Minibinder variants against a Pirellulaceae DUF721 domain-containing protein

The site on this DUF721 domain-containing protein from Pirellulaceae posed a problem of mixed chemistry. Its mostly helical surface set phenylalanines and small alanines among glutamines, serines and charged residues. A binder had to cover an uneven nonpolar patch while leaving the neighbouring polar groups either a partner or access to water.

Target sequence: MKPRRDDRSGQRGPQAMGDLVAGLMARSGYAQVQSADALQEAWSKAAGDAFAAHSRAGNINRGKLEVWVENSAISQAISFQKREILKQLQTALPDRRIEEIRIKVGRIN

Starting design, a 91-residue minibinder: NSKKSKAGGGAAASPEDEADQEEWERLDPNEFANLSPPQKERRFRRFLVYVQRVLRRAAAGAGGPETRRKAEIIREIAPIVIRNFLRRNAA

Predicted starting complex, target first:
């Protein structure tokens, strides 16, 4: 039925599109998780297990990697290591073009 | 590094101590690489004082859970920072 009357034509097509959208969203979620895992692994190797246990890598925006740290104790300590960590990140992930690390205090989980 | 006066931003009974700690924690970590060797050594000595302060406060039961957590983390990371700094600056 046209919108003024009930018409069965309105039930076809939209459900097939919904299935396609659900598939795309699932694949996009998997790709994003895999990319985030690679970044976090590189962060862990560059920073070392002790620092990585109290921090996490965040987003990269315009060459600036956000790194979230649990509290000021980590924030204080990282400054002595940032240059070496940055060089290791650049070696591990040259395609990400990381130029700077920005430390922020916040939730790491 | 200038000794700017600290606003009593913390509600602590000793605002001067908290303001000094906040100033230390606000130092730009990017500037460390540009410091001269004497300035790097001074910043490292300030780090050791900070480590001592946190560990002492935690041992005395001061500062509550936050200080205990910082002390736990410092026991893990301070040896790493100290070893790396001494290795890079060994004569």
């Amino acid at each position: 039925m046209k919108p003024r009357r009930d018409d069965r034509s309105g039930q076809r097509g939209p459900q097939a599109m919904g299935d396609l959208v659900a598939g795309l969203m699932a694949r996009s979620g998997y790709a994003q998780v895999q990319s985030a895992d690679a970044l976090q692994e590189a962060w862990s190797k560059a920073a070392g297990d002790a620092f990585a246990a109290h921090s996490r890598a965040g987003n990269i925006n315009r060459g600036k990697l956000e790194v979230w740290v649990e509290n000021s104790a980590i924030s204080q300590a990282i400054s002595f290591q940032k240059r070496e960590i940055l060089k290791q990140l650049q070696t591990a992930l040259p395609d990400r073009r990381i130029e700077e690390i920005r430390i922020k205090v916040g939730r790491i989980n | 590094n200038s000794k700017k006066s600290k606003a009593g931003g913390g509600a602590a009974a000793s605002p001067e101590d908290e303001a000094d700690q906040e100033e230390w924690e606000r130092l730009d970590p990017n500037e460390f690489a540009n410091l001269s060797p004497p300035q790097k050594e001074r910043r490292f000595r300030r780090f050791l004082v900070y480590v001592q302060r946190v560990l002492r406060r935690a041992a005395a039961g001061a500062g509550g859970p936050e200080t205990r957590r910082k002390a736990e983390i410092i026991r893990e990371i301070a040896p790493i920072v100290i070893r790396n700094f001494l290795r890079r600056n060994a004569a």

All structures and effects described here were predicted by computation, and none was checked by experiment. Target residues are marked as such, and all others belong to the binder.

Mutant 1. F32->E, compared with the starting design, was predicted to preserve affinity for the target. In helix 2, F32 had rested against target F80, whereas the glutamate only grazed target S79. Hydrogen bonds appeared from R43 to target S79 and from N84 to target Q81, and may have offset the lost aromatic contact. The change was not kept.

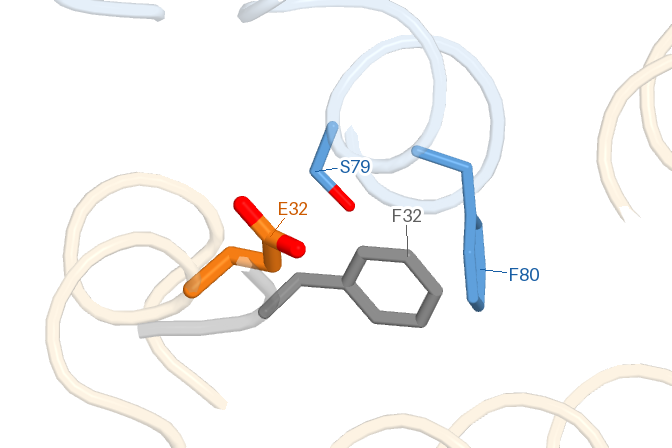
F32->E beside target S79 and F80, with the old side chain gray, the new one orange and target residues blue. Only one of the repeated predictions is pictured each time, with dashes for its possible hydrogen bonds; only those that persist from model to model count as bonds in the text.

Mutant 2. The variant with R69->H and I73->L was expected to bind less tightly than the best design so far, still the starting one. In helix 4, R69 had formed a salt bridge with target E70 and a hydrogen bond to target H54; histidine offered only a hydrogen bond to that glutamate. L73 stayed against target H54 and I74 but lost target E70, and F47, K70 and I74 of the binder each gave up a contact. Either the missing charge pair or the altered branching could have been responsible, and both changes were dropped.

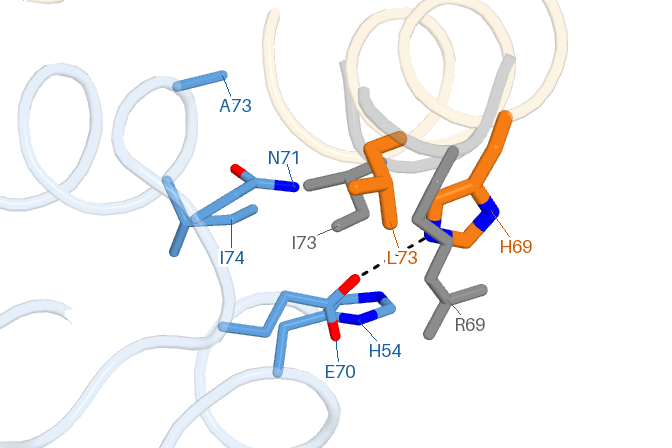
R69->H and I73->L with target H54, E70, N71, A73 and I74.

Mutant 3. N84->M was expected to leave binding about as it was. The helix 4 asparagine had hardly reached target Q81, while the longer methionine lay against both target F80 and Q81. Elsewhere some contacts formed and others broke, including the hydrogen bond from R69 to target H54. The added nonpolar coverage brought no apparent net gain, and N84 stayed.

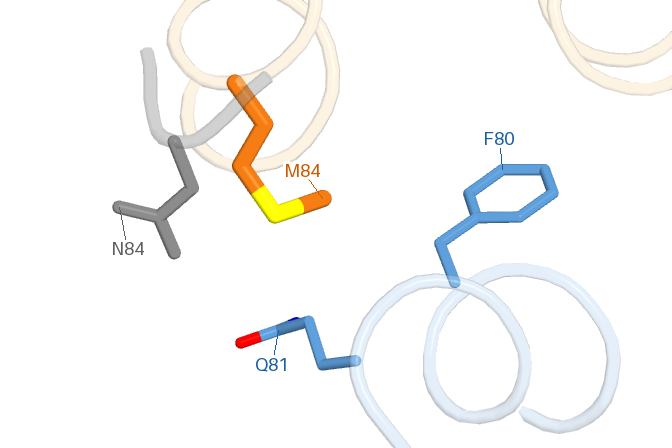
N84->M next to target F80 and Q81.

Mutant 4. R69->K with R88->M left the binder's predicted hold on the target looser than that of the best design so far. Lysine preserved the salt bridge to target E70 but not the packing against it or the hydrogen bond to target H54. At the other end of helix 4, R88 had paired with target E84 and hydrogen-bonded to the backbone of target F80, and methionine did neither. Since mutant 3 had tolerated losing the bond to target H54, R88->M seemed the likelier cause, although it was not tried alone. Neither change was retained.

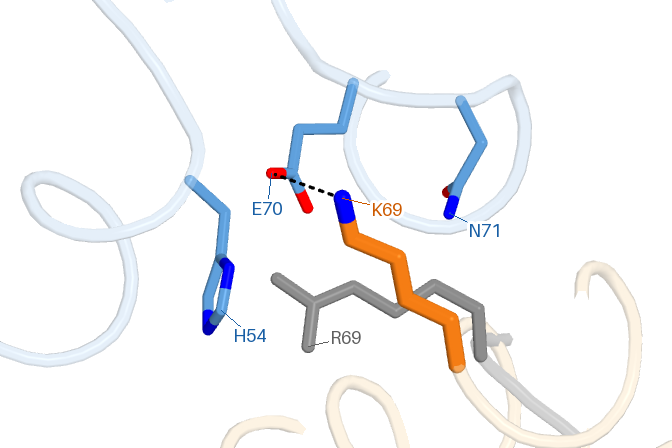
R69->K with target H54, E70 and N71.

Mutant 5. Carrying W24->H and F47->M, the binder was predicted to attach with about equal firmness. In helix 1, histidine leaned on target Q76 as tryptophan had. In helix 3, methionine kept the contact of F47 with target F80 but not with target A77, while V81 gained target F51. A smaller ring and a flexible nonpolar chain appeared to be adequate substitutes, but they were not adopted.

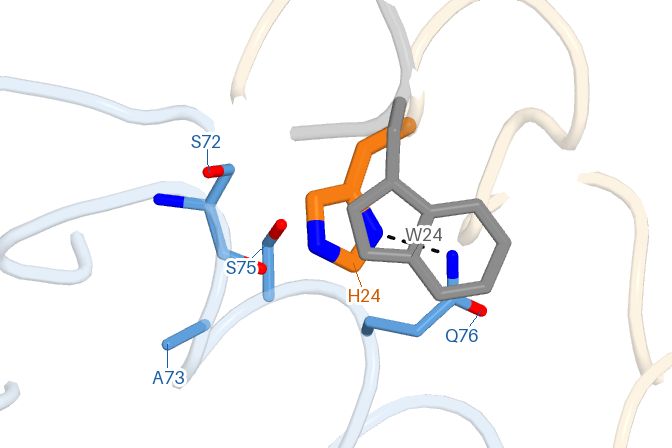
W24->H near target S72, A73, S75 and Q76, with the old binder laid onto the new pose.

Mutant 6. F32->L, compared with the best design so far, was predicted to maintain affinity. Leucine still covered target F80 and also met target S79, though R69 lost its hydrogen bond to target H54. Together with mutant 1, this suggested that position 32 did not require an aromatic ring. The starting design remained the best.

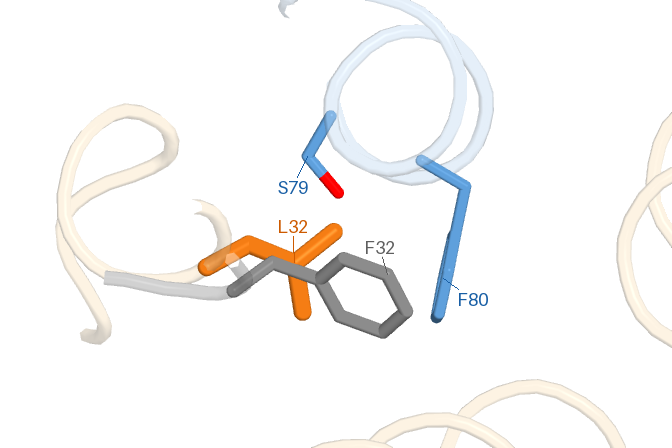
F32->L beside target S79 and F80.

Mutant 7. The variant with W24->N and F47->G was modelled as binding less tightly than the best design so far. Asparagine scarcely reached target Q76, and glycine gave up the packing of F47 on target A77 and F80. R88 also lost its bond to the target backbone. Unlike the substitutes in mutant 5, these removed most of the bulk at both positions, and glycine may also have loosened helix 3. Both were discarded.

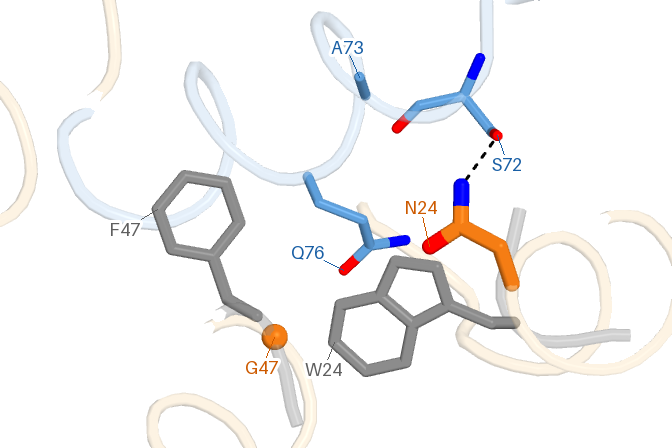
W24->N and F47->G near target S72, A73 and Q76, with the old binder superimposed on the new pose.

Mutant 8. A33->D with I74->L was expected to improve binding greatly. In helix 2, A33 had made no lasting contact, while aspartate sat just within reach of target S79, K82 and R83. In helix 4, leucine rested on target A73 as isoleucine had. A negative charge near two basic residues was a plausible benefit, as was the greater helix propensity of leucine, but the contacts did not explain so large a gain. Both changes were carried forward as the new best design so far.

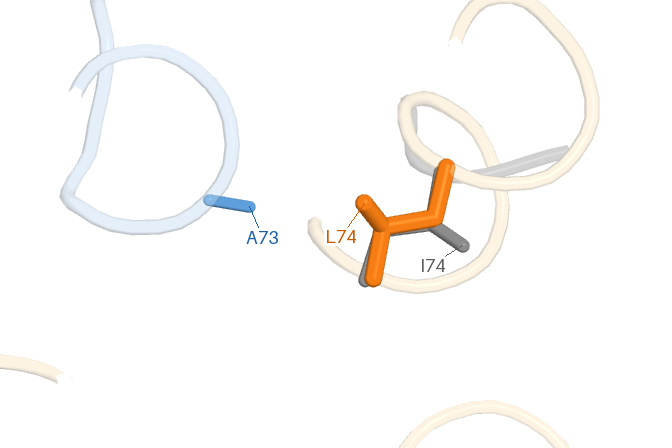
I74->L beside target A73.

Mutant 9. E76->I with I77->M left the computed hold on the target looser than in mutant 8. In helix 4, E76 had lain against target A50 and hydrogen-bonded to target H54; isoleucine could not make that bond and only brushed the alanine. M77 kept the contacts of I77 with target F51, I74 and A77, but exchanged target A50 for target H54. The lost bond or a poorer fit of the longer methionine could have explained the result, and the pair was set aside.

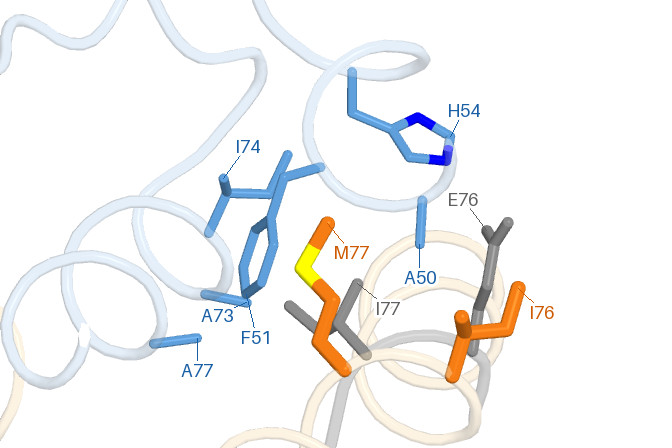
E76->I and I77->M among target A50, F51, H54, A73, I74 and A77.

Mutant 10. Carrying Q52->R and I77->V, the binder was predicted to attach more firmly. Position 52, in helix 3, had no stable contact before or after. The smaller valine stayed on target A50 and F51 but drew back from target I74 and A77, and I80 newly settled on target F51. Trimming position 77 may have let helix 4 seat better, though an indirect effect of the arginine could not be excluded. Both changes joined the best design so far.

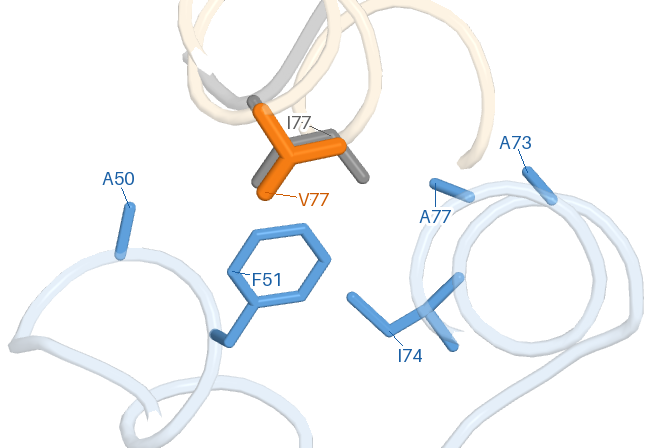
I77->V with target A50, F51, A73, I74 and A77.

Mutant 11. W24->F, compared with the best design so far, was predicted to enhance affinity for the target. Both rings lay against target Q76, so the contacts alone did not account for the difference. Because the change came alone, the gain could be assigned to it, perhaps because a compact, wholly nonpolar ring fitted that glutamine more neatly. F24 was carried forward.

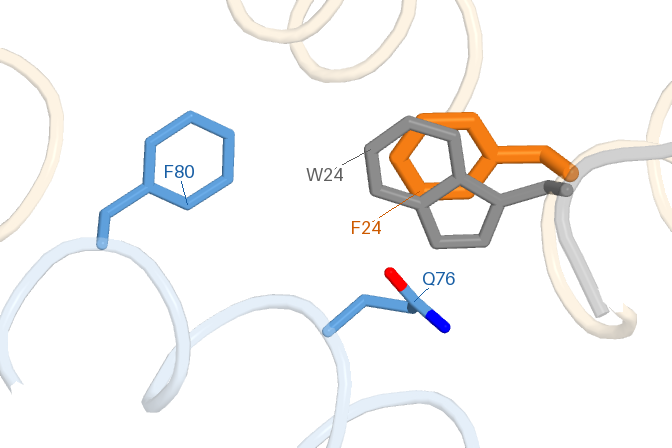
W24->F near target Q76 and F80.

Mutant 12. The variant with L27->H and N30->Y was expected to bind less tightly than mutant 11. The backbone of loop residue L27 had hydrogen-bonded to target Q76. N30, in helix 2, had packed against target R102 and I103 and made hydrogen bonds to target K82 and the backbone of target I103. Neither replacement stayed in contact, and the binder shifted, with F24, E25 and P29 losing contacts as others formed. Tyrosine was possibly too large for the place of asparagine, but the two effects were not separated. Both changes were rejected.

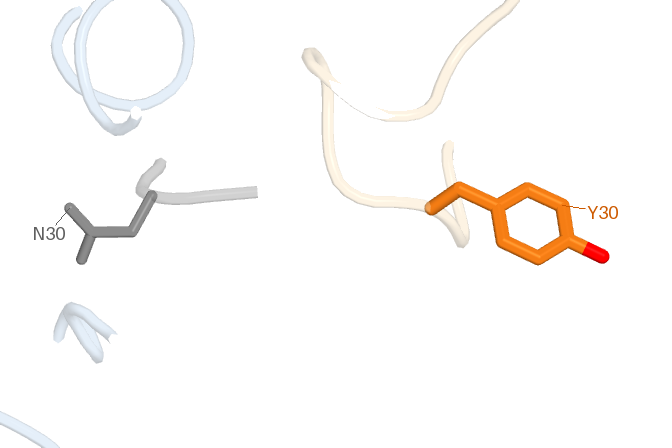
N30->Y with the old binder laid onto the new pose and no target residue close enough to be drawn.

Mutant 13. D33->P with R43->G was expected to weaken binding severely. Proline removed the negative charge near target K82 and R83 and only skimmed the lysine. In helix 3, glycine lost nearly all the packing that R43 had provided on target F80. N30 also stopped packing against target I103. Proline and glycine both tend to destabilize helices, so damage to the fold may have compounded these losses. Neither was kept.

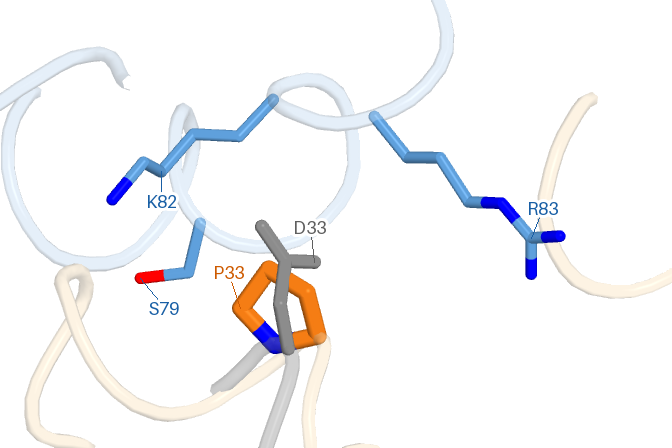
D33->P beside target S79, K82 and R83.

Mutant 14. N84->Q left the modelled hold on the target much as it was in the best design so far. The extra methylene turned a marginal contact with target Q81 into a hydrogen bond. Such a bond often does little more than replace bonds to water, which may have been the case here. N84 was retained.

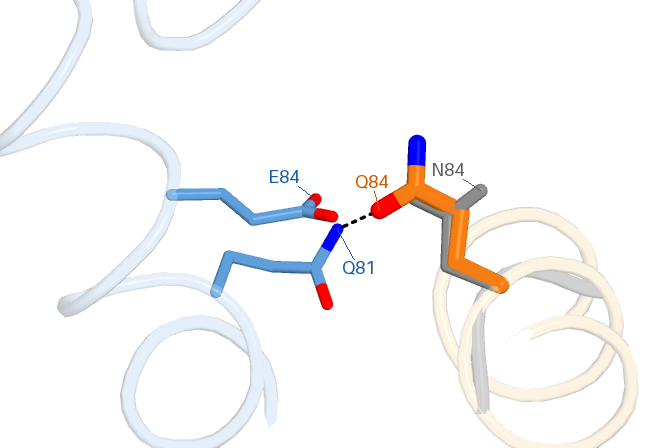
N84->Q with target Q81 and E84.

Mutant 15. Carrying E76->A and N84->D, the binder was predicted to attach about as firmly as before. Alanine gave up the hydrogen bond to target H54 and most of the contact with target A50, while aspartate gained a hydrogen bond to target Q81. The effects might have cancelled, but a similar new bond had added little in mutant 14. E76 therefore seemed dispensable, which cast some suspicion on I77->M in mutant 9. The best design so far was unchanged.

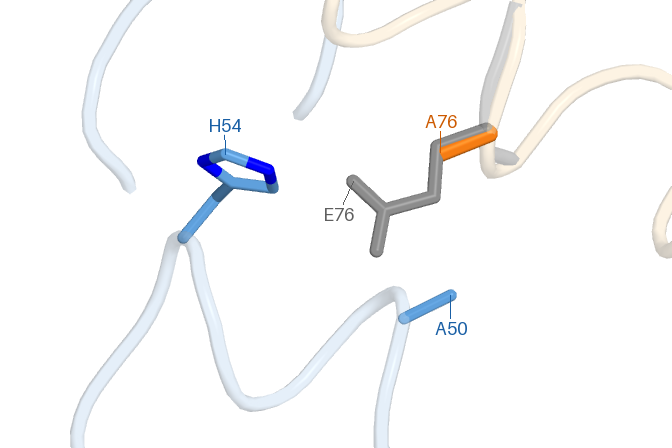
E76->A near target A50 and H54.

Mutant 16. F32->H with V77->W, compared with the best design so far, was predicted to reduce affinity sharply. Histidine kept the contacts of F32 with target S79 and F80. Valine, which in that design touched target A50, F51 and I74, gave way to a tryptophan that met only target F51. E76 lost its bond to target H54, and I80 came away from target F51. As position 32 had tolerated other changes, the likelier cause was the large indole wedging helix 4 off the surface. Both changes were dropped.

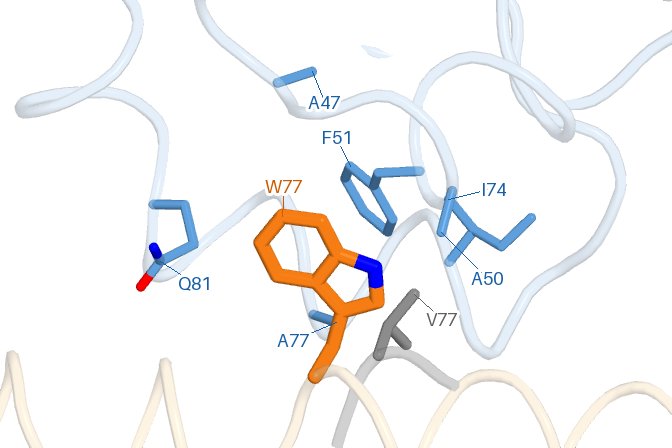
V77->W among target A47, A50, F51, I74, A77 and Q81.

Mutant 17. The variant with E25->M and D33->F was expected to bind less tightly than the best design so far. In helix 1, methionine kept the contact of E25 with target S72 and added target Q76. Phenylalanine lay against target R83, which aspartate had only approached, while R88 lost its bond to the backbone of target F80. The extra packing apparently did not repay the removal of two negative charges, one of them near basic target residues. Neither change was adopted.

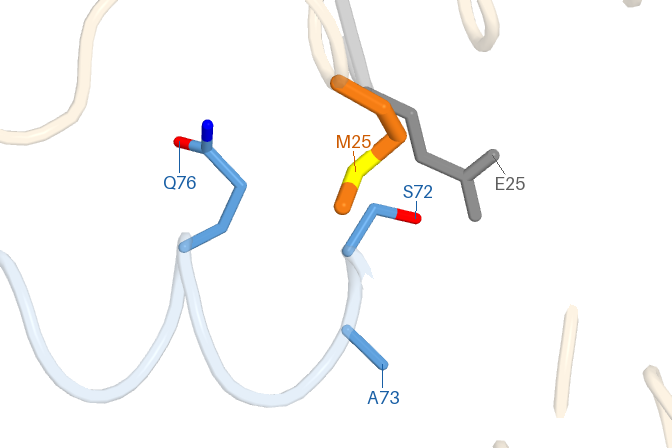
E25->M beside target S72, A73 and Q76.

The best design overall was mutant 11, which carried W24->F, A33->D, Q52->R, I74->L and I77->V. It was predicted to bind far better than the starting design, and its interface was modelled with confidence.

Final sequence: NSKKSKAGGGAAASPEDEADQEEFERLDPNEFDNLSPPQKERRFRRFLVYVRRVLRRAAAGAGGPETRRKAEILREVAPIVIRNFLRRNAA

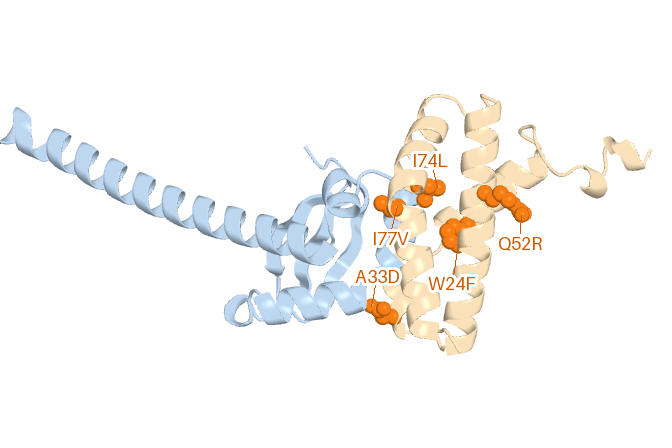
The whole final complex, with the target pale blue, the binder pale orange and the side chains that differ from the start as orange spheres.

The predictions favored a binder that surrounded target F80 with nonpolar surface, supplied by F32, F44, F47, V81, F85 and the long side chain of R43, although F44, V81 and F85 were never varied. They favored phenylalanine at position 24 against target Q76, the only gain traced to a single change. Paired changes pointed to a small branched residue at 77 against target A50 and F51, leucine at 74 over target A73, and an acid at 33 near target K82 and R83. Around this core, the preferred designs kept R69 and R88 paired with target E70 and E84, and kept L27 and N30 hydrogen-bonded to the target.

Positions 32 and 84 accepted varied chemistry, and extra contacts there brought no predicted gain. The changes to avoid, each judged alongside a second change, were long or bulky residues at 77, glycine or proline in the contacting helices, aromatic rings at 30 or 33, and replacement of the arginines at 69 and 88.